User: The target is phosphohistidine phosphatase from Planctomycetota: MDQEGHSSMSKQLLILRHAKSDHGDRTLSDHDRPLNARGREAAGTMGQFMKKQGLEPDLALCSSAVRTTETLSLLAQAGGMHPKTEFQDLLYLASATAMLELISTRAQREEQVLLVGHNPGSEDLLHVLGLGMHEMPTCTLAQVELEIDDWVLATGSVQARLLNLWLVKSLPEI

The starting binder is a nanobody, numbered sequentially along its chain: QVQLQESGGGLVQAGGSLRLSCAASGSISSILGAGWYRQAPGKQREFVAISALGTTNQAGSVKGRFTISRDNAKNTVYLQMNSLEPEDTAVYYCNVITKDGTYWGQGTQVTVSA

This is the structural model for those sequences.
């Protein structure tokens, strides 16, 4: 337990919307669109920022789309992070309900879980958790505290707090 | 600059196997992830398999039949394709994700005859 008395009665959910994608290659399906150059830079910037904030997830649950996979890979490299990672077809364009169900079945002992996904599901997830309506532009990171001691409870009635919402273009200078 | 060269494609009968290779050369920074995609005539390129961050995933249509693997010492990505069906006929492309960008190969043809 840290000096602030943070207990195992809470878990942290980090919600990341993928970085900016490239729309120039029309031979690619939506699932396969990669990041553009700015998106790759943003993913790296967010990774470095997470490292400085001490946000080092234990588990990453990531949509199988190219853009989410690239976002996570670049973010993890830039932040020096090595979470246990699962790529999940069920997270591709998933609803908030599907996101919570997956988290509740796949997360176990992890204290901090990163979910890398898409809109509107990412924005809707904040709303479903009772945190209000928030815009999540590409590469936005929400830090949510859930008052639960077991991830299986994430799909029930849960008390949640939005600790931070960081837009990559508006990150605090360091 | 990273250049990718796919190989191992060809003509095979249904039920057969092929192993595709994708060799990366040039100014290679660490490969963070790699994938295989395919494009059948008249269709969009579609996801087949991915390897990144110590784990893999395959598209539902190839689950249990195709396996992606990597040899980081050789900067090479493989796709083992078993129990091939005519519906697997396509041009297969690899990609790699590096710190400096995402790169695609030029493709290798796989043709599965009935």
């Amino acid at each position: 337990m840290d000096q602030e008395g943070h207990s195992s009665m809470s878990k942290q959910l980090l919600i990341l919307r993928h970085a900016k994608s490239d729309h120039g290659d029309r031979t690619l399906s939506d699932h396969d669109r990669p990041l553009n150059a700015r998106g790759r830079e943003a993913a790296g910037t967010m990774g470095q920022f997470m490292k400085k904030q001490g946000l080092e997830p234990d588990l990453a649950l990531c949509s199988s789309a190219v853009r989410t996979t690239e976002t996570l890979s670049l973010l993890a490299q830039a932040g020096g992070m090595h979470p246990k990672t699962e790529f999940q077809d069920l997270l591709y364009l998933a609803s908030a309900t599907a996101m919570l169900e997956l988290i509740s079945t796949r997360a176990q002992r992890e204290e901090q879980v990163l979910l890398v996904g898409h809109n509107p599901g990412s924005e809707d997830l904040l709303h479903v958790l009772g945190l209000g309506m928030h815009e999540m532009p590409t590469c936005t990171l929400a830090q949510v505290e859930l008052e639960i001691d077991d991830w299986v409870l994430a799909t029930g009635s849960v008390q949640a707090r939005l600790l931070n919402l960081w837009l990559v273009k508006s990150l605090p200078e360091i | 600059q990273v250049q990718l060269q796919e190989s191992g494609g060809g003509l095979v009968q249904a039920g057969g196997s092929l192993r595709l290779s994708c060799a990366a050369s040039g100014s290679i920074s660490s490969i963070l992830g790699a994938g295989w995609y395919r494009q059948a005539p008249g269709k969009q390129r579609e996801f087949v398999a991915i390897s990144a961050l110590g784990t893999t995933n395959q598209a539902g249509s190839v689950k249990g039949r195709f396996t992606i693997s990597r040899d980081n010492a050789k900067n090479t990505v493989y796709l083992q394709m078993n129990s091939l069906e005519p519906e697997d006929t396509a041009v297969y492309y690899c990609n790699v994700i590096t710190k400096d960008g995402t790169y695609w190969g030029q493709g290798t043809q796989v043709t599965v005859s009935a």

Where does it sit?

Expert: It lies against the target helix carrying V66, T69, E70 and L72, and the neighboring strand with T85 and F87. All structures and binding effects here are computed estimates, untested by experiment. Each round is compared with the parent sequence, the best design so far.

User: What does T to H at position 102, in the binder's CDR3, do?

Expert: The swap is predicted to weaken binding sharply. T102 packs against target E70 and hydrogen-bonds to it, whereas the H102 variant has no reliable placement. The ring may be too bulky here.

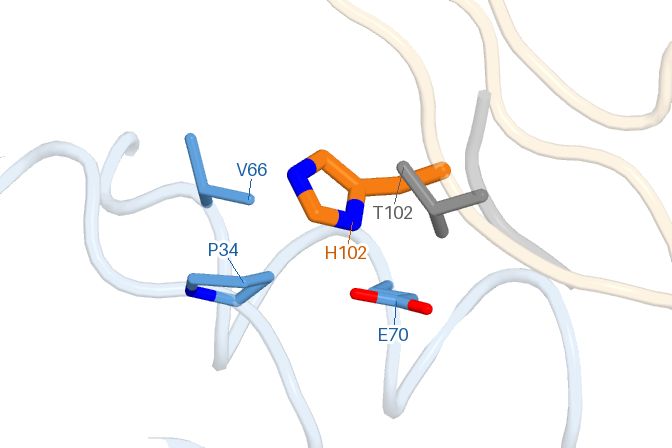
T to H at position 102 near target P34, V66 and E70, with the old side chain gray, the new orange and target residues blue. Throughout, dashed lines are the polar contacts of just the one model drawn; the text follows the consensus of the predictions, so the two can differ.

User: What about S to R at position 30, A to V at 52 and I to V at 97?

Expert: Together they are predicted to weaken binding greatly. In the parent sequence, S30 in CDR1 has no steady partner, A52 in CDR2 meets target F87, and I97 in CDR3 rests on target T69 and E70. The variant's position is uncertain, and no single swap can be blamed.

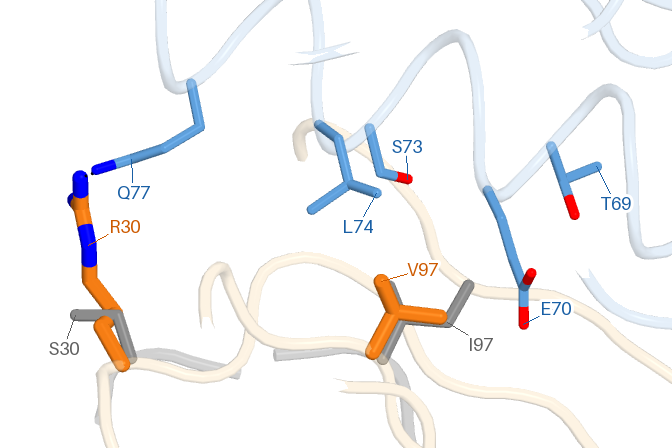
I to V at position 97 and S to R at 30, with target T69, E70, S73, L74 and Q77.

User: And L to Y at position 32, L to V at 53 and A to L at 59?

Expert: Predicted binding is about the same. Y32 keeps target Q77 and adds L74. V53 keeps target L72 but trades T85 for A76 and P83, while residue 59 loses its faint touch on D89. Gains and losses may cancel.

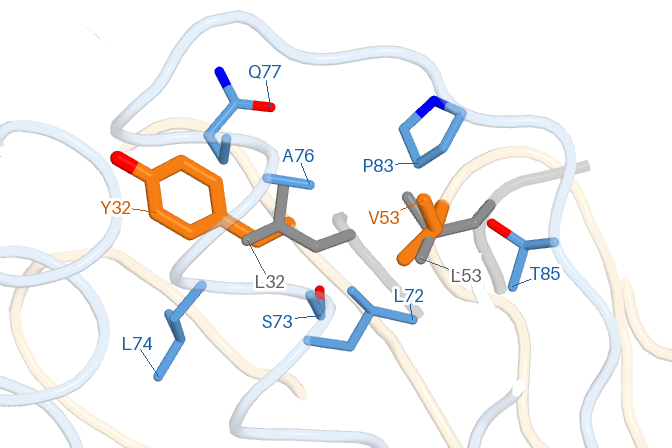
L to V at position 53 and L to Y at 32, with target L72, L74, A76, Q77, P83 and T85.

User: Does G to R at position 101 matter?

Expert: It leaves predicted binding essentially unchanged. G101 only grazes target R40, while R101 and its neighbor D100 form backbone hydrogen bonds to it. Placing another positive charge near R40 may offset that gain.

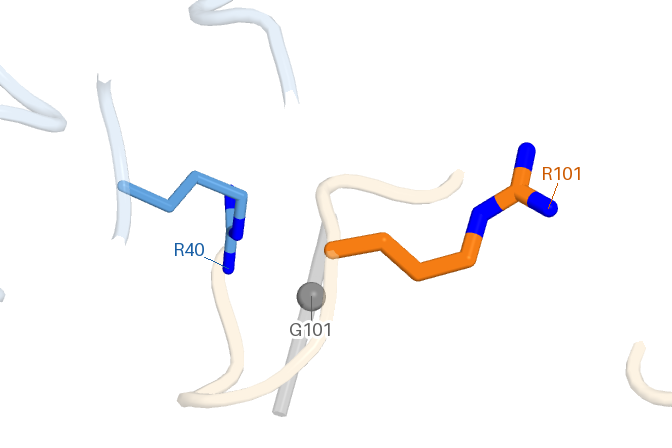
G to R at position 101, beside target R40.

User: How about A to V at position 52, N to F at 57 and I to V at 97?

Expert: This combination is predicted to weaken binding severely. Binder A52 and N57 originally touch target F87, and I97 the helix, but the variant cannot be placed with confidence. Both valines also appear in the second round, making them suspects, though neither is tested alone.

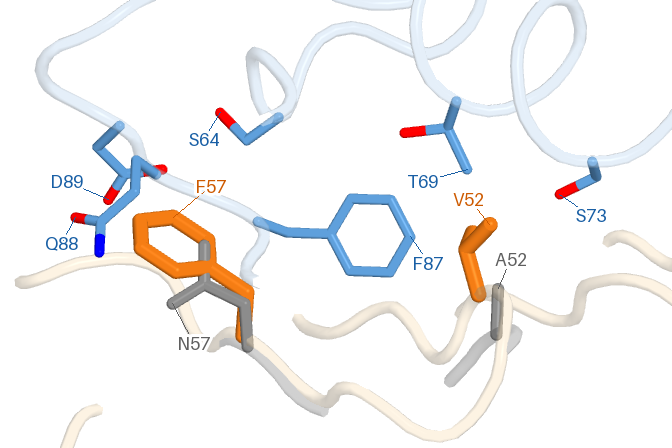
N to F at position 57 and A to V at 52, overlaid on the parent's pose near target T69, S73, F87 and D89.

User: What if the only swap is A to M at position 52?

Expert: Little change in binding is predicted. M52 retains target F87 and extends to L72 and S73, while binder L53 picks up A76. There seems to be room for a longer side chain, though these extra contacts bring no clear benefit.

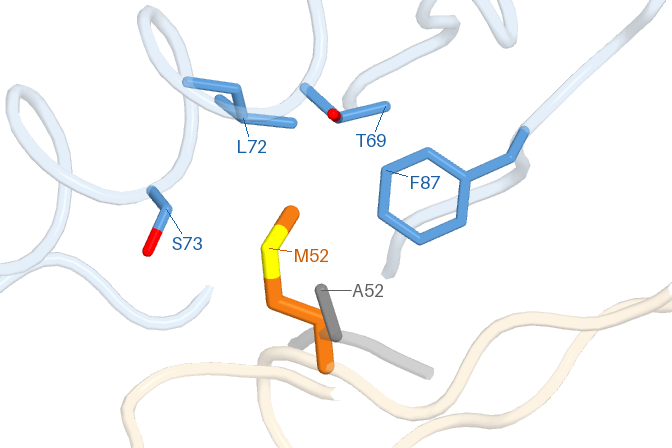
A to M at position 52, among target T69, L72, S73 and F87.

User: And K to I at position 99, in CDR3?

Expert: That is predicted to strengthen binding, and it enters the parent sequence. K99 brushes target L74, and I99 brushes both L74 and R40. Such faint contacts explain little, but removing a positive charge near R40 may help.

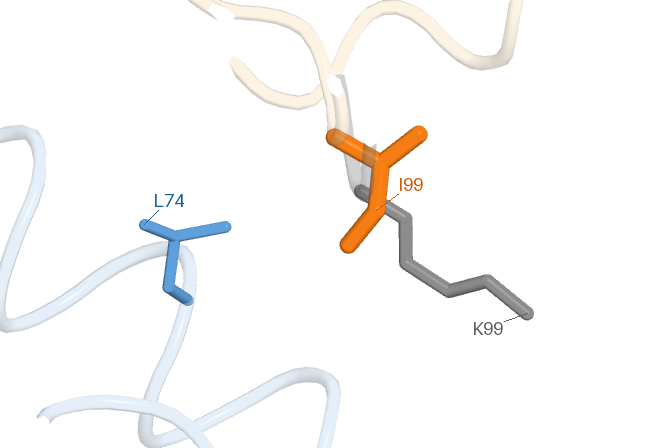
K to I at position 99, beside target L74.

User: What happens with T to R at position 102?

Expert: It is predicted to weaken binding heavily. T102 hydrogen-bonds to target E70, and although arginine could in principle pair with that acid, no dependable pose emerges. As with histidine, size may be the obstacle.

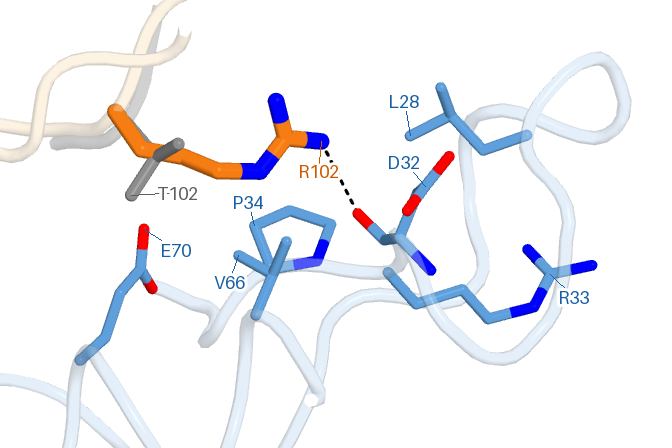
T to R at position 102, with target L28, D32, R33, P34, V66 and E70.

User: What about G to L at position 33, A to F at 52 and I to Q at 97?

Expert: The set is predicted to strengthen binding greatly, and all three carry forward. L33 in CDR1 reaches target S73 and F87, where glycine had no steady contact. F52 spreads beyond F87 to L72, S73 and T85, a largely hydrophobic patch suited to a ring. Q97 hydrogen-bonds to target T69, S73 and the E70 backbone, which isoleucine's side chain cannot do.

The nanobody also shifts. Its framework F47 meets target F87, and its Y37 trades packing on V66 for a hydrogen bond to the S64 backbone. This round cannot apportion credit among the swaps.

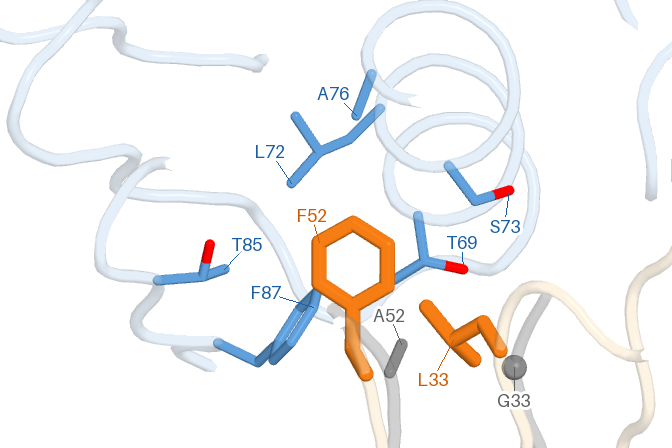
A to F at position 52 and G to L at 33, with target T69, L72, S73, A76, T85 and F87.

User: And T to S at position 102?

Expert: Serine is predicted to strengthen binding and joins the parent sequence. T102 packs on target P34 and hydrogen-bonds to E70, whereas S102 only skims P34, V66 and E70. Binder D100 gains a backbone hydrogen bond to target R40, so the smaller residue may let CDR3 settle better.

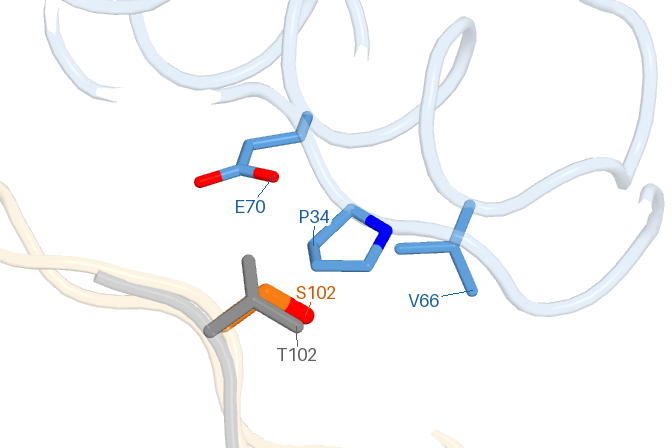
T to S at position 102, near target P34, V66 and E70.

User: What comes of L to Y at position 32, I to S at 50 and D to L at 100?

Expert: They are predicted to weaken binding substantially. Y32 exchanges target S73 for L74, S50 still touches F87 but offers less hydrophobic surface, and L100 loses the backbone bond to R40. Binder F47, L53 and N57 also lose packing, so the damage appears widespread.

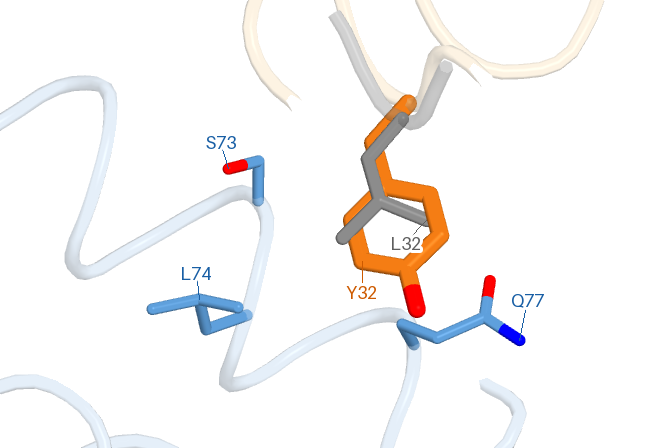
L to Y at position 32, with target S73, L74 and Q77.

User: How about F to M at position 52, I to D at 99 and S to H at 102?

Expert: These too are predicted to weaken binding by a wide margin. M52 gives up target T85, D99 trades light contact with R40 and L74 for Q77, and binder L33 leaves F87. H102 packs on target P34, V66 and E70 and hydrogen-bonds to E70, so added contacts do not guarantee improvement. Individual effects remain unresolved.

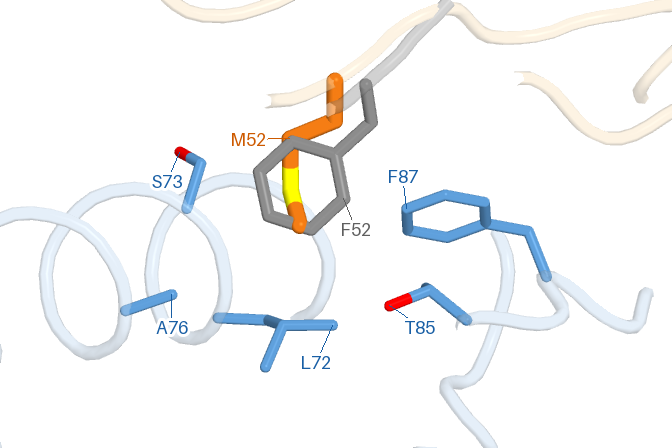
F to M at position 52, with target L72, S73, A76, T85 and F87.

User: And N to L at position 95, at the base of CDR3?

Expert: The prediction is roughly neutral. L95 packs on target V66, which asparagine merely grazes, but binder W104 loses target L28. One hydrophobic contact may simply replace another.

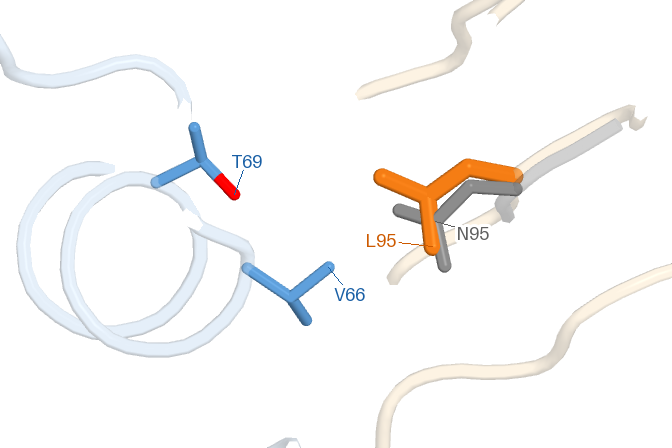
N to L at position 95, near target V66 and T69.

User: What does L to T at position 53 do?

Expert: It is predicted to weaken binding markedly. Both residues pack on target H82 and P83, and T53 adds hydrogen bonds to P83 and T85, but the nanobody adopts a different pose. Those bonds may come at the expense of the overall fit.

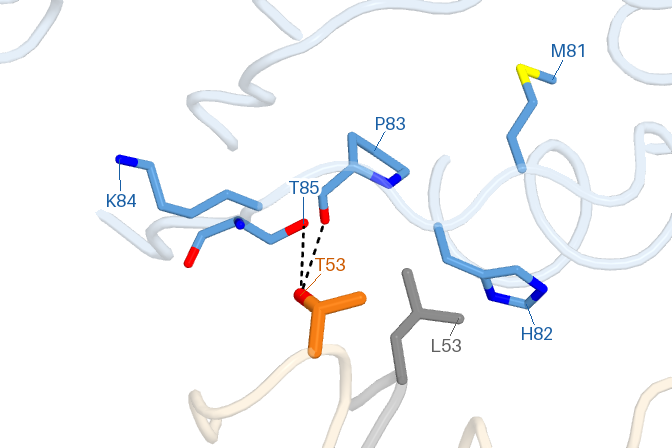
L to T at position 53, beside target M81, H82, P83, K84 and T85.

User: And Q to I at position 97?

Expert: Reverting is predicted to weaken binding. I97 packs on target T69 and E70 but loses glutamine's hydrogen bonds to T69 and S73. Binder L33, D100 and W104 lose contacts too. This isolates a contribution from Q97, probably through its polar amide.

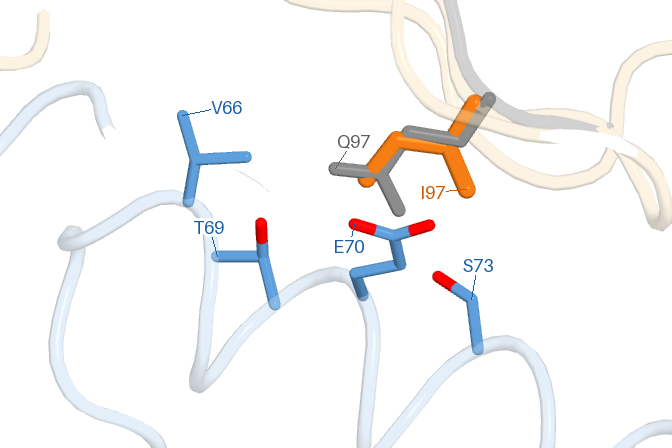
Q to I at position 97, with target V66, T69, E70 and S73.

User: Which design comes out best?

Expert: The one carrying L33, F52, Q97, I99 and S102, with a confidently modeled interface and far stronger predicted binding than the start: QVQLQESGGGLVQAGGSLRLSCAASGSISSILLAGWYRQAPGKQREFVAISFLGTTNQAGSVKGRFTISRDNAKNTVYLQMNSLEPEDTAVYYCNVQTIDGSYWGQGTQVTVSA

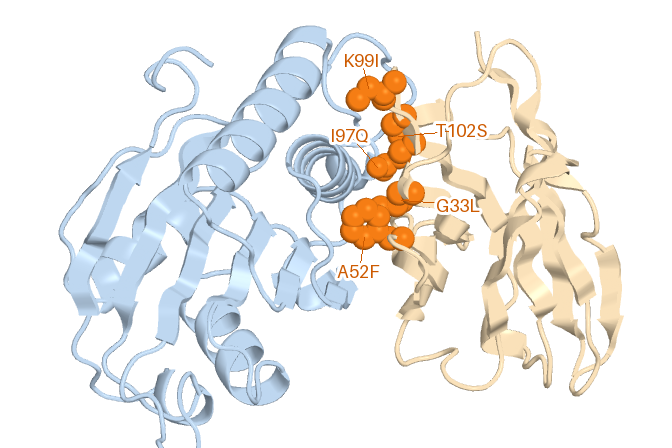
The final complex, with the target pale blue, the binder pale orange and changed side chains as orange spheres.

User: So what does this target want from a binder?

Expert: The predictions favor hydrophobic cover around target F87 from binder L33, F47, I50 and F52, although L33 and F52 are only tested in combinations. They favor glutamine at 97 to hydrogen-bond with target T69 and S73, leucine over threonine at 53, isoleucine over lysine at 99, and a small serine at 102. The framework contributes as well, with binder R45 forming a salt bridge to target D32 and W104 packing on L28 and V66.

They argue against histidine or arginine at 102 and, less certainly, paired valines at 52 and 97. Extra contacts alone are a poor guide, since several swaps add them without improving predicted binding.